The target is a polyketide cyclase from Vibrionaceae.

Target sequence: MKKMIASAVLGCMMFAGAATAEQLTLEEGQAIVKPFYDLFSLQDTEAQARANMSPDWQSYYSNTSYKNLDDTMKAVVGAFPKMVPDMKWTQDDISVTTENEVVVRGTLTGTPAGDTFFGQPVNGKPFSVMTLDIHTIEDGKVVKTYHIEDWFRGLGQMRPDAK

Starting nanobody binder, numbered sequentially along the chain: EVQLLESGGGLVQPGGSLRLSCAASGRIDEIQFLAWFRQAPGKERELVSEIKIFGDTYYADSVKGRFTISRDNSKNTLYLQMNSLKPEDTAVYYCNALNIYFLGADNYWGQGTLVTVSS

In silico complex, binder last:
């Protein structure tokens, strides 16, 4: 049984790659998404991130609502570094699905610079929240992302009474 | 978009009670955070109480045991029951609804209702 499987694999698989859609490797998936995540650690990687994204990229913050690439970059590169000048993202896990989706779990940390964060009072303490993203890859580019961040827990960490 | 309208403020003696209501123009059962803030004359706006989507509550130390936040999702209404009122509770009370998304927030405020506690 084991030897028969090995024979079939050696004979057929070496030359059949052109007939089937190519499965994204973990290394390829990591390379595609890395420049985008580097923005969340305040690296100057916007040009590299955009090169790995479809111009029509949709970033879903709910099942039905999304932001486009330009609005996302305005927030990530422009607004958030001012609001959270010590922002840092750390990768905790990455995987690639059989549907060529890159799934990334991470931790976002930072300390709001002012007395408010999205109009809510904060206490000068940092937040630390889990992030989870599912990126759909087509032709080496991110075409769609579903994402969630645990702001439910994050706002609780920053409350005035949490001092 | 959600619009919020507060009611139930007024003049009350120390030790008295008031119930504030906040009627929402949209569904509140999907709002992550519903809250009451207050702003006394010459002071900064402060968080009084909050209720999260799954029922967890928060109360500022100055109101614990005296105030109760609640919601009725079927009526799209948030409540603040205020008992044992003190002159220090005199403020404009604001209703707030907040959803935070990574790249932004839906942050809605009412116009406020005045509570005056005076002997």
């Amino acid at each position: 049984m084991k030897k028969m499987i090995a024979s079939a694999v050696l004979g057929c698989m070496m030359f059949a790659g052109a007939a089937t859609a190519e499965q994204l490797t973990l290394e390829e998936g990591q390379a595609i998404v890395k420049p985008f995540y580097d923005l969340f650690s305040l690296q100057d990687t916007e040009a590299q991130a955009r090169a790995n994204m479809s111009p029509d990229w949709q970033s879903y913050y709910s099942n039905t609502s999304y932001k486009n690439l330009d609005d996302t970059m305005k927030a990530v590169v422009g607004a958030f570094p001012k609001m959270v000048p010590d922002m840092k993202w750390t990768q905790d896990d990455i995987s690639v699905t059989t549907e060529n989706e890159v799934v990334v779990r991470g931790t976002l940390t930072g300390t709001p610079a002012g007395d408010t964060f999205f109009g809510q009072p904060v206490n000068g303490k940092p937040f630390s929240v889990m992030t989870l993203d599912i990126h759909t890859i087509e032709d080496g580019k991110v075409v769609k992302t579903y994402h969630i961040e645990d702001w439910f827990r994050g706002l609780g960490q920053m409350r005035p009474d949490a001092k | 978009e959600v619009q919020l309208l507060e009611s139930g403020g007024g003049l009350v003696q120390p030790g008295g009670s008031l119930r504030l209501s906040c009627a929402a123009s949209g569904r509140i059962d999907e709002i992550q955070f519903l809250a009451w803030f207050r702003q006394a004359p010459g002071k900064e706006r402060e968080l009084v109480s909050e209720i999260k989507i799954f029922g967890d509550t928060y109360y500022a130390d100055s109101v614990k045991g005296r105030f109760t936040i609640s919601r009725d999702n079927s009526k799209n209404t948030l409540y603040l029951q205020m008992n044992s009122l003190k002159p220090e509770d005199t403020a404009v009370y604001y209703c707030n609804a907040l959803n935070i998304y990574f790249l932004g927030a839906d942050n809605y405020w009412g116009q406020g209702t005045l509570v005056t506690v005076s002997s």

All structures and binding outcomes here are predictions, with no measured affinities behind them.

Q: The first trial changes the binder's asparagine 96 to glycine and phenylalanine 102 to leucine, both in CDR3. What happens?

A: The pair is computed to be unfavorable. Asn96 hydrogen-bonds to the target's Gln120, while Phe102 rests against the target's Phe40, Leu108, His147 and Glu149, bonding to the last through its backbone. The variant has no reliable pose. Losing either the amide or the ring could be responsible, so the starting design remains the baseline.

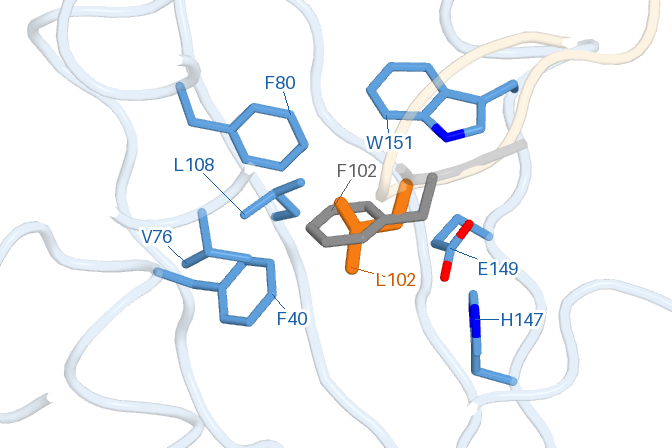
Phenylalanine 102 to leucine, with the old side chain gray, the new one orange and target residues, including Phe40, His147 and Glu149, blue. Each close-up shows one of several predicted models, with close polar atoms joined by dashes; the text follows the consensus of the predictions, so the two can differ.

Q: What about leucine 98 to arginine together with tyrosine 101 to arginine, also in CDR3?

A: The predicted effect is negative. In the baseline, Leu98 lies against the target's Gln120 and Tyr101 against its Tyr61. With the arginines, the binder cannot be placed confidently. Long, charged side chains may suit these uncharged partners poorly, though the swaps cannot be judged separately.

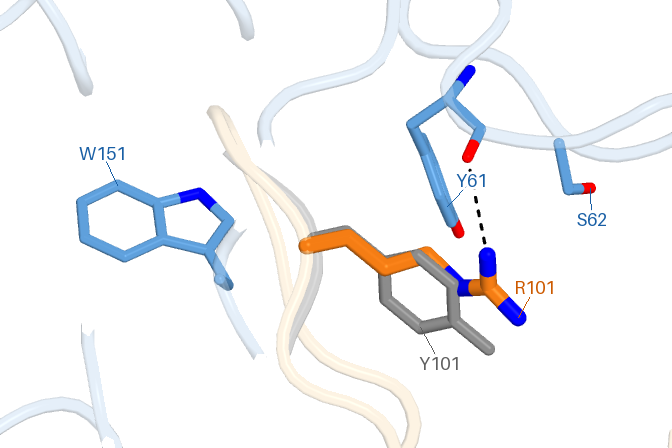
Tyrosine 101 to arginine, beside target Tyr61, Ser62 and Trp151.

Q: How does the binder fare with phenylalanine 33 to valine in CDR1 and alanine 105 to tyrosine in CDR3?

A: This combination is computed to be unfavorable. Phe33 covers the target's Phe152 and Leu155, and Ala105 touches its Phe118. No dependable pose emerges after the swaps. Valine may leave a gap on a hydrophobic surface, or tyrosine may crowd a spot that fits a methyl group.

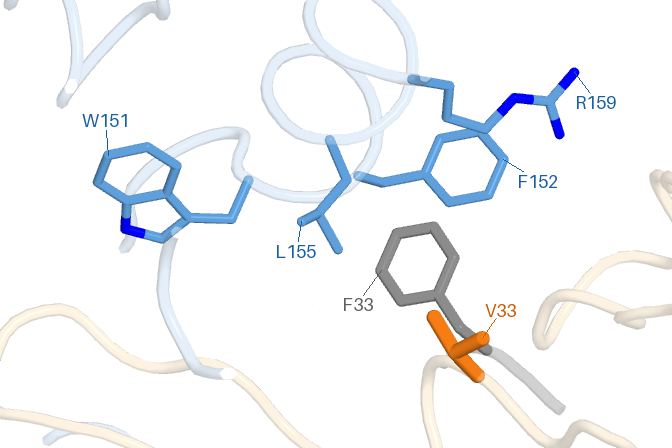
Phenylalanine 33 to valine, near target Trp151, Phe152 and Leu155.

Q: What does tyrosine 101 to leucine do on its own?

A: Its predicted effect is negative. The binder's placement becomes uncertain once Tyr101 no longer meets the target's Tyr61. Since leucine is hydrophobic too, the position seems to need something more specific, probably an aromatic ring. That would also fit the earlier result with arginine.

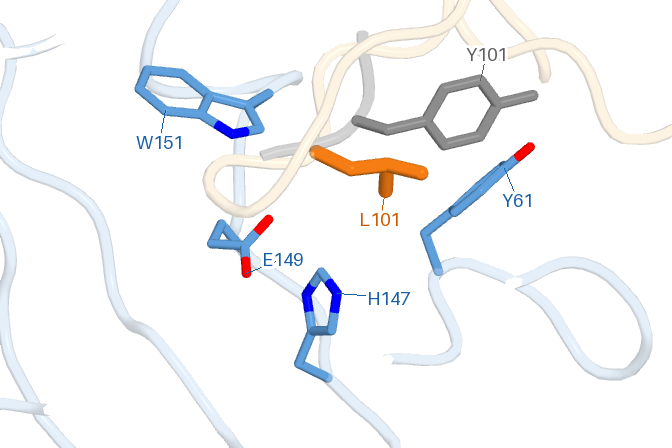
Tyrosine 101 to leucine, near target Tyr61, His147, Glu149 and Trp151.

Q: This trial pairs tyrosine 58 to asparagine in CDR2 with leucine 98 to asparagine. What is the result?

A: Together they are computed to be unfavorable. Tyr58 leans on the target's Asp161 and Leu98 on its Gln120, but the variant yields no trustworthy pose. Both swaps give up nonpolar surface for a short amide, and either might weaken the packing.

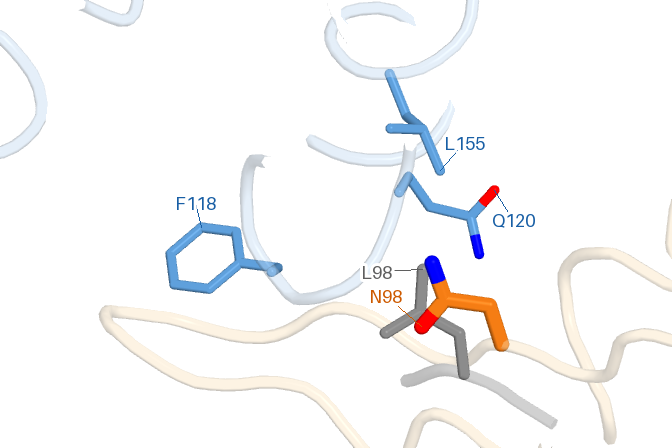
Leucine 98 to asparagine, among target Phe118, Gln120 and Leu155.

Q: What follows from tyrosine 58 to arginine with leucine 103 to isoleucine in CDR3?

A: The predicted effect is positive, and both swaps enter the baseline. Where Tyr58 simply touched the target's Asp161, Arg58 forms a salt bridge with it, and also lies against the target's Arg159 despite their like charges. Ile103 keeps leucine's contacts with the target's Thr72, Ala75, Val76 and Phe80 and adds Phe40. Charge pairing or a closer hydrophobic fit could account for the gain.

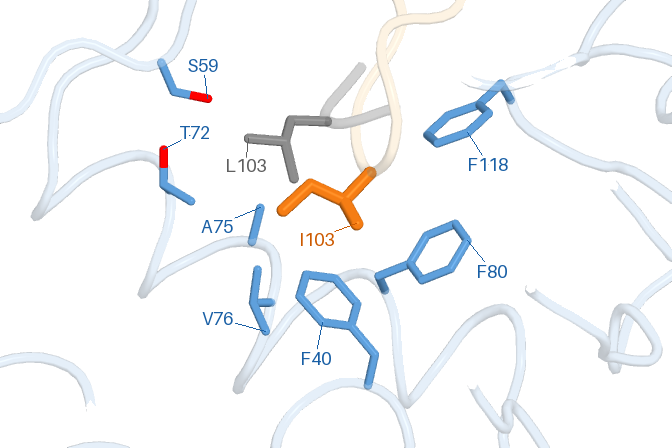
Leucine 103 to isoleucine, among target Phe40, Thr72, Ala75, Val76 and Phe80.

Q: What is the effect of lysine 52 to serine in CDR2?

A: The swap is computed to be favorable and is carried forward. Both side chains touch the target's Phe152, so the differences lie nearby. The binder's Phe33 gains the target's Trp151, its Glu50 gains Phe152, and its Glu30 hydrogen-bonds to the target's Thr64. Meanwhile, the binder's Gln32 leaves Phe152 and Arg58 loses its salt bridge. The small serine plausibly lets its neighbors settle against the target's helix.

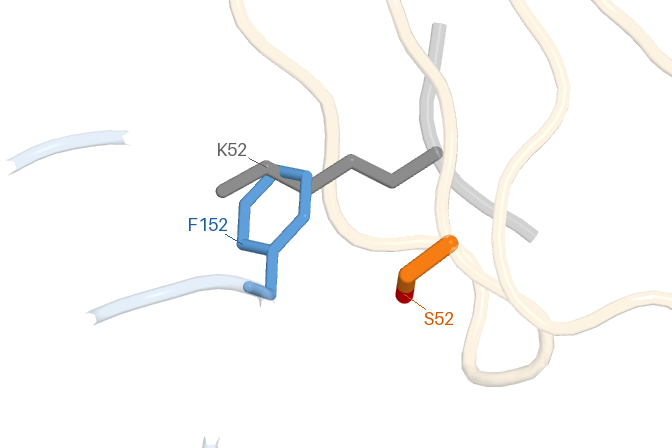
Lysine 52 to serine, next to target Phe152.

Q: How do phenylalanine 102 to leucine and asparagine 107 to aspartate, both in CDR3, compare with the new baseline?

A: Their predicted effect is negative. Leu102 keeps phenylalanine's contact with the target's Phe40 and adds Glu149. Asn107 hydrogen-bonds to the backbone of the target's Phe118, whereas Asp107 bonds to its Gln120 instead. Aspartate's side chain cannot donate a hydrogen to a backbone carbonyl, which may matter. However, both trials containing Leu102 have fallen short, so the missing ring is also suspect.

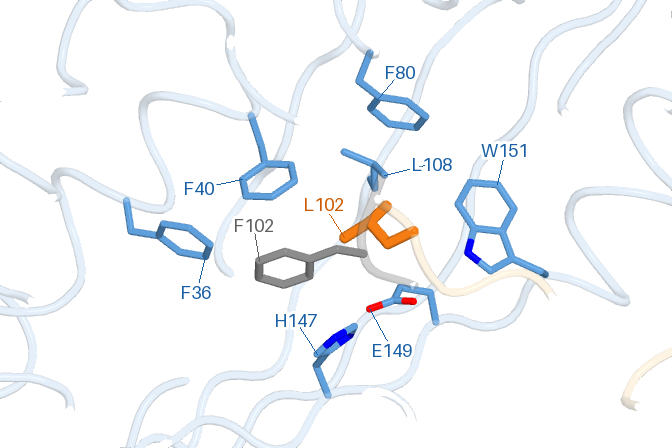
Phenylalanine 102 to leucine, surrounded by target Phe36, Phe40, Phe80 and Glu149.

Q: What comes of isoleucine 103 to leucine alongside glycine 104 to aspartate in CDR3?

A: This pair is computed to be favorable and joins the baseline. Leu103 retains the target's Phe40, Val76 and Phe80 but releases Ala75. Gly104 only grazed the target's Phe118, while Asp104 now rests on Ala75, and the binder's Phe102 picks up the target's Val76. The loop may sit more snugly, although neither swap can be credited alone.

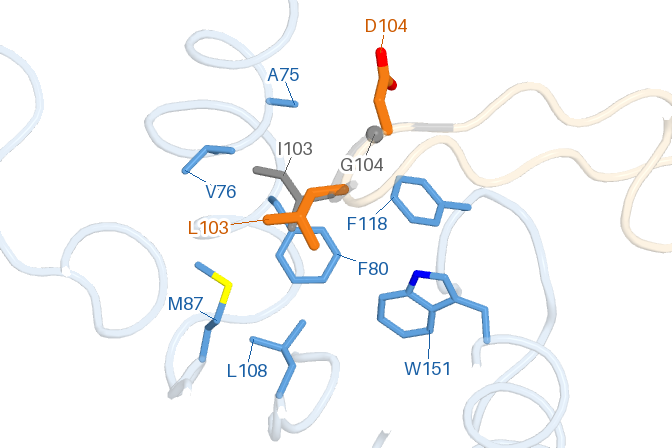
Isoleucine 103 to leucine and glycine 104 to aspartate, near target Ala75, Val76, Phe80 and Phe118.

Q: Does phenylalanine 54 to tryptophan in CDR2 make a difference?

A: The predicted effect is about neutral, so the baseline keeps Phe54. Either ring lies against the target's Ile148, and the larger one appears to find nothing more to engage.

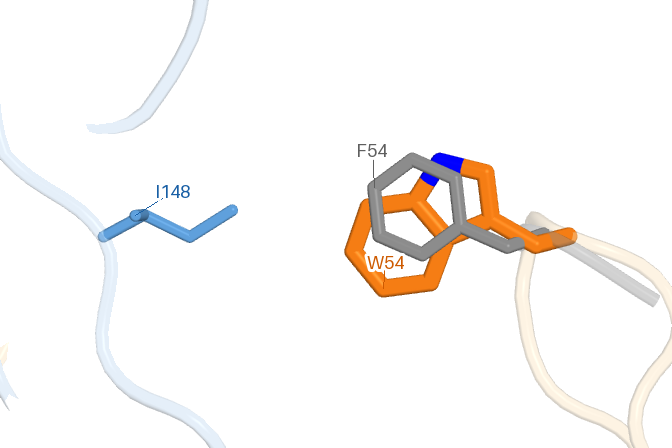
Phenylalanine 54 to tryptophan, beside target Ile148.

Q: What happens with isoleucine 100 to leucine in CDR3?

A: It is computed to be unfavorable. Leu100 touches the target's Phe118 and Trp151, as isoleucine does, and also reaches Leu155. But the binder's Leu98 loses Leu155, and its Phe102 loses the target's Val76. Moving the side chain's branch point seems to disturb neighboring packing, even though size and hydrophobicity stay much the same.

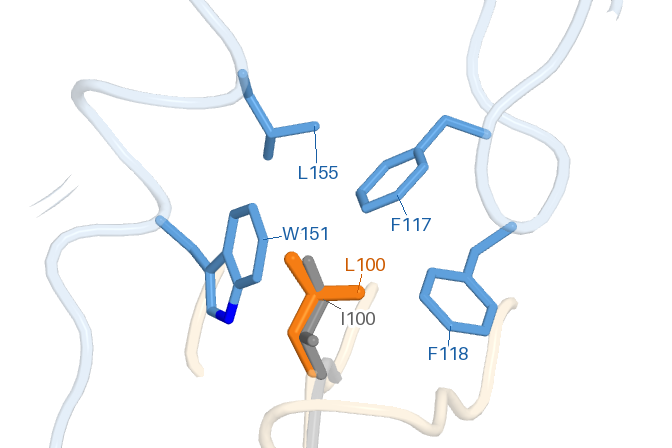
Isoleucine 100 to leucine, among target Phe118, Trp151 and Leu155.

Q: And asparagine 107 to serine?

A: Here the predicted effect is positive, and Ser107 becomes part of the baseline. Serine preserves the hydrogen bond to the backbone of the target's Phe118 but drops the one to Gln120, which the binder's framework residue Phe37 now contacts. A shorter donor may let this target loop approach the framework. Aspartate kept the opposite bond in an unfavorable pair, hinting that the backbone bond matters more.

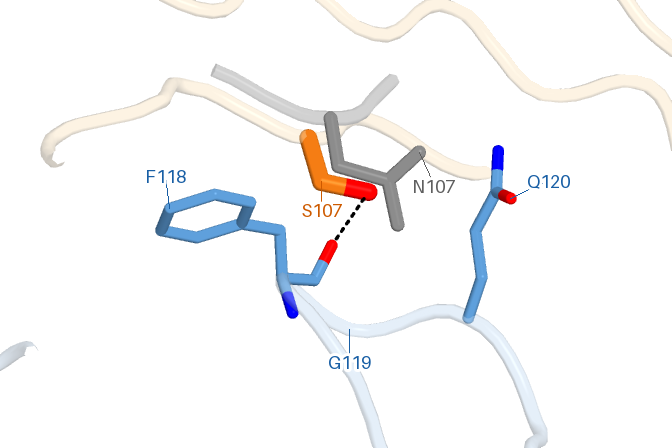
Asparagine 107 to serine, alongside target Phe118, Gly119 and Gln120.

Q: What does serine 52 to lysine do in this background?

A: The predicted effect is strongly negative. Lys52 still touches the target's Phe152, the binder's Gln32 and Ile53 gain that ring, and Arg58 recovers its salt bridge with the target's Asp161. Yet the binder's Phe33, Phe37 and Glu50 lose the target's Trp151, Gln120 and Phe152, respectively. The long lysine probably obstructs a better fit, and the salt bridge does not compensate.

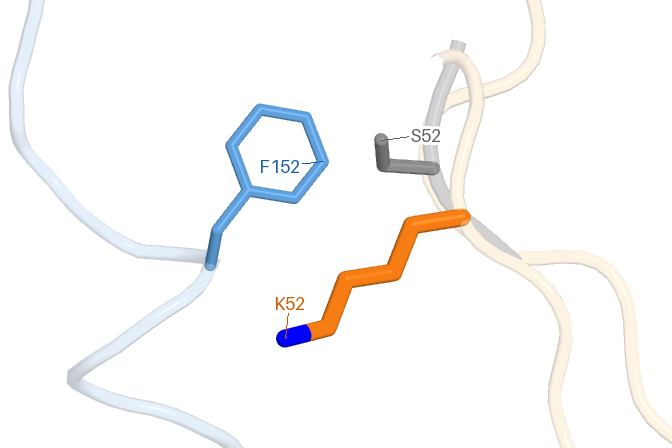
Serine 52 to lysine, against target Phe152.

Q: How does leucine 98 to asparagine fare when combined with serine 107 to glycine?

A: The combination is computed to be highly unfavorable. Leu98 spans the target's Gln120 and Leu155, and Ser107 bonds to the backbone of its Phe118. Without them, no convincing pose is found. Every replacement of Leu98 has been polar and unfavorable, but always paired with another swap, so the lost hydroxyl could equally be to blame.

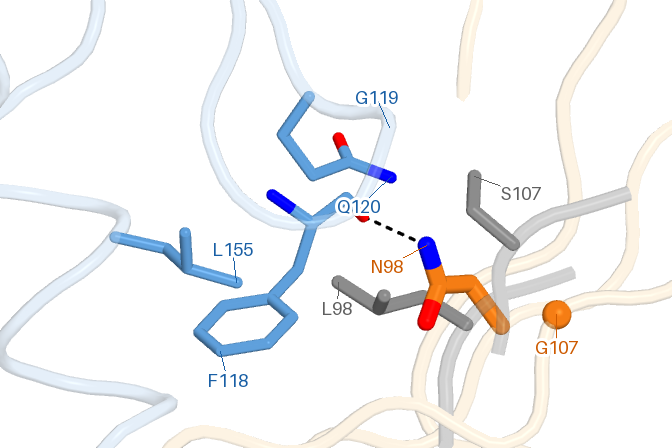
Leucine 98 to asparagine and serine 107 to glycine, near target Phe118, Gly119, Gln120 and Leu155.

Q: What is the outcome of arginine 58 to tyrosine?

A: It has a large negative predicted effect. In this baseline, Arg58 hydrogen-bonds to the backbone of the target's Phe152 and lies across Phe152 and Gly156, whereas Tyr58 touches only the target's Arg159. Contacts shift elsewhere too, with the binder's Phe33 losing the target's Trp151 and its Phe37 losing Gln120. Arginine's value here seems to come from reaching the helix backbone, which outweighs sitting near a like charge.

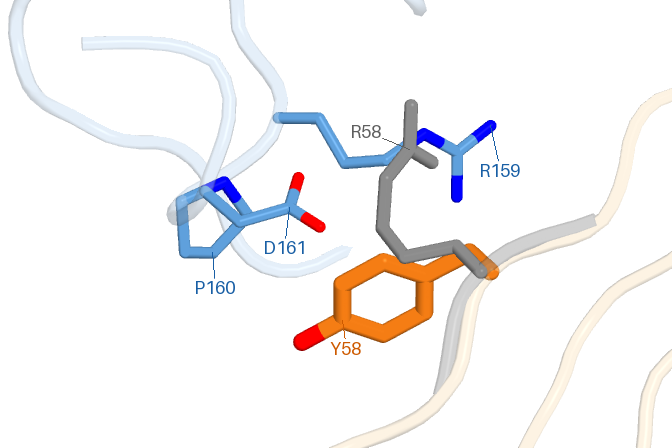
Arginine 58 to tyrosine, with the old binder laid onto the new pose, near target Arg159, Pro160 and Asp161.

The best design overall comes from trial 12 and is computed to be far more favorable than the start, with a confidently modelled interface. It carries lysine 52 to serine, tyrosine 58 to arginine, glycine 104 to aspartate and asparagine 107 to serine.

Final sequence: EVQLLESGGGLVQPGGSLRLSCAASGRIDEIQFLAWFRQAPGKERELVSEISIFGDTRYADSVKGRFTISRDNSKNTLYLQMNSLKPEDTAVYYCNALNIYFLDADSYWGQGTLVTVSS

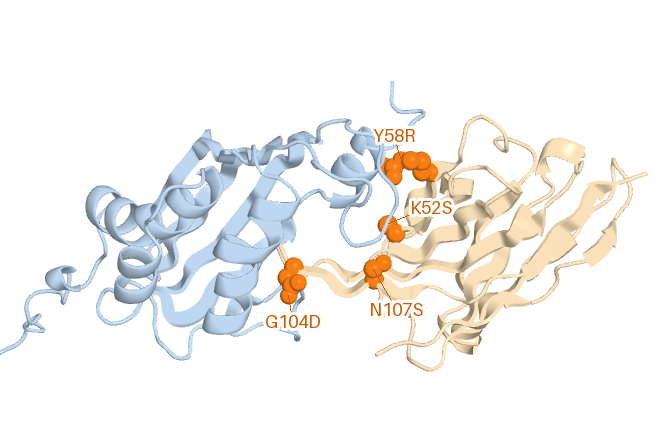
The whole final complex, with the target pale blue, the binder pale orange and side chains that differ from the start as orange spheres.

Against this target, the predictions favor a largely hydrophobic CDR3. The binder's Phe102 and Leu103 share the target's Phe40 and Val76, with Asp104 alongside on the target's Ala75. Position 100 prefers isoleucine against the target's Phe118 and Trp151, and position 101 appears to need an aromatic ring beside its Tyr61.

Along the target's helix at Phe152, the predictions favor a small residue at binder position 52 and arginine at 58. The binder's Phe33 covers this helix, and its Glu50 pairs with the target's Arg159. At the target's Phe118 loop, a short hydrogen-bond donor at binder position 107 is preferred.

The clearest things to avoid are lysine at 52, tyrosine at 58 and leucine at 100 or 101, while tryptophan at 54 offers no predicted gain. Keeping Phe33, Asn96, Leu98, Phe102 and Ala105 also looks prudent, though that evidence comes only from paired swaps.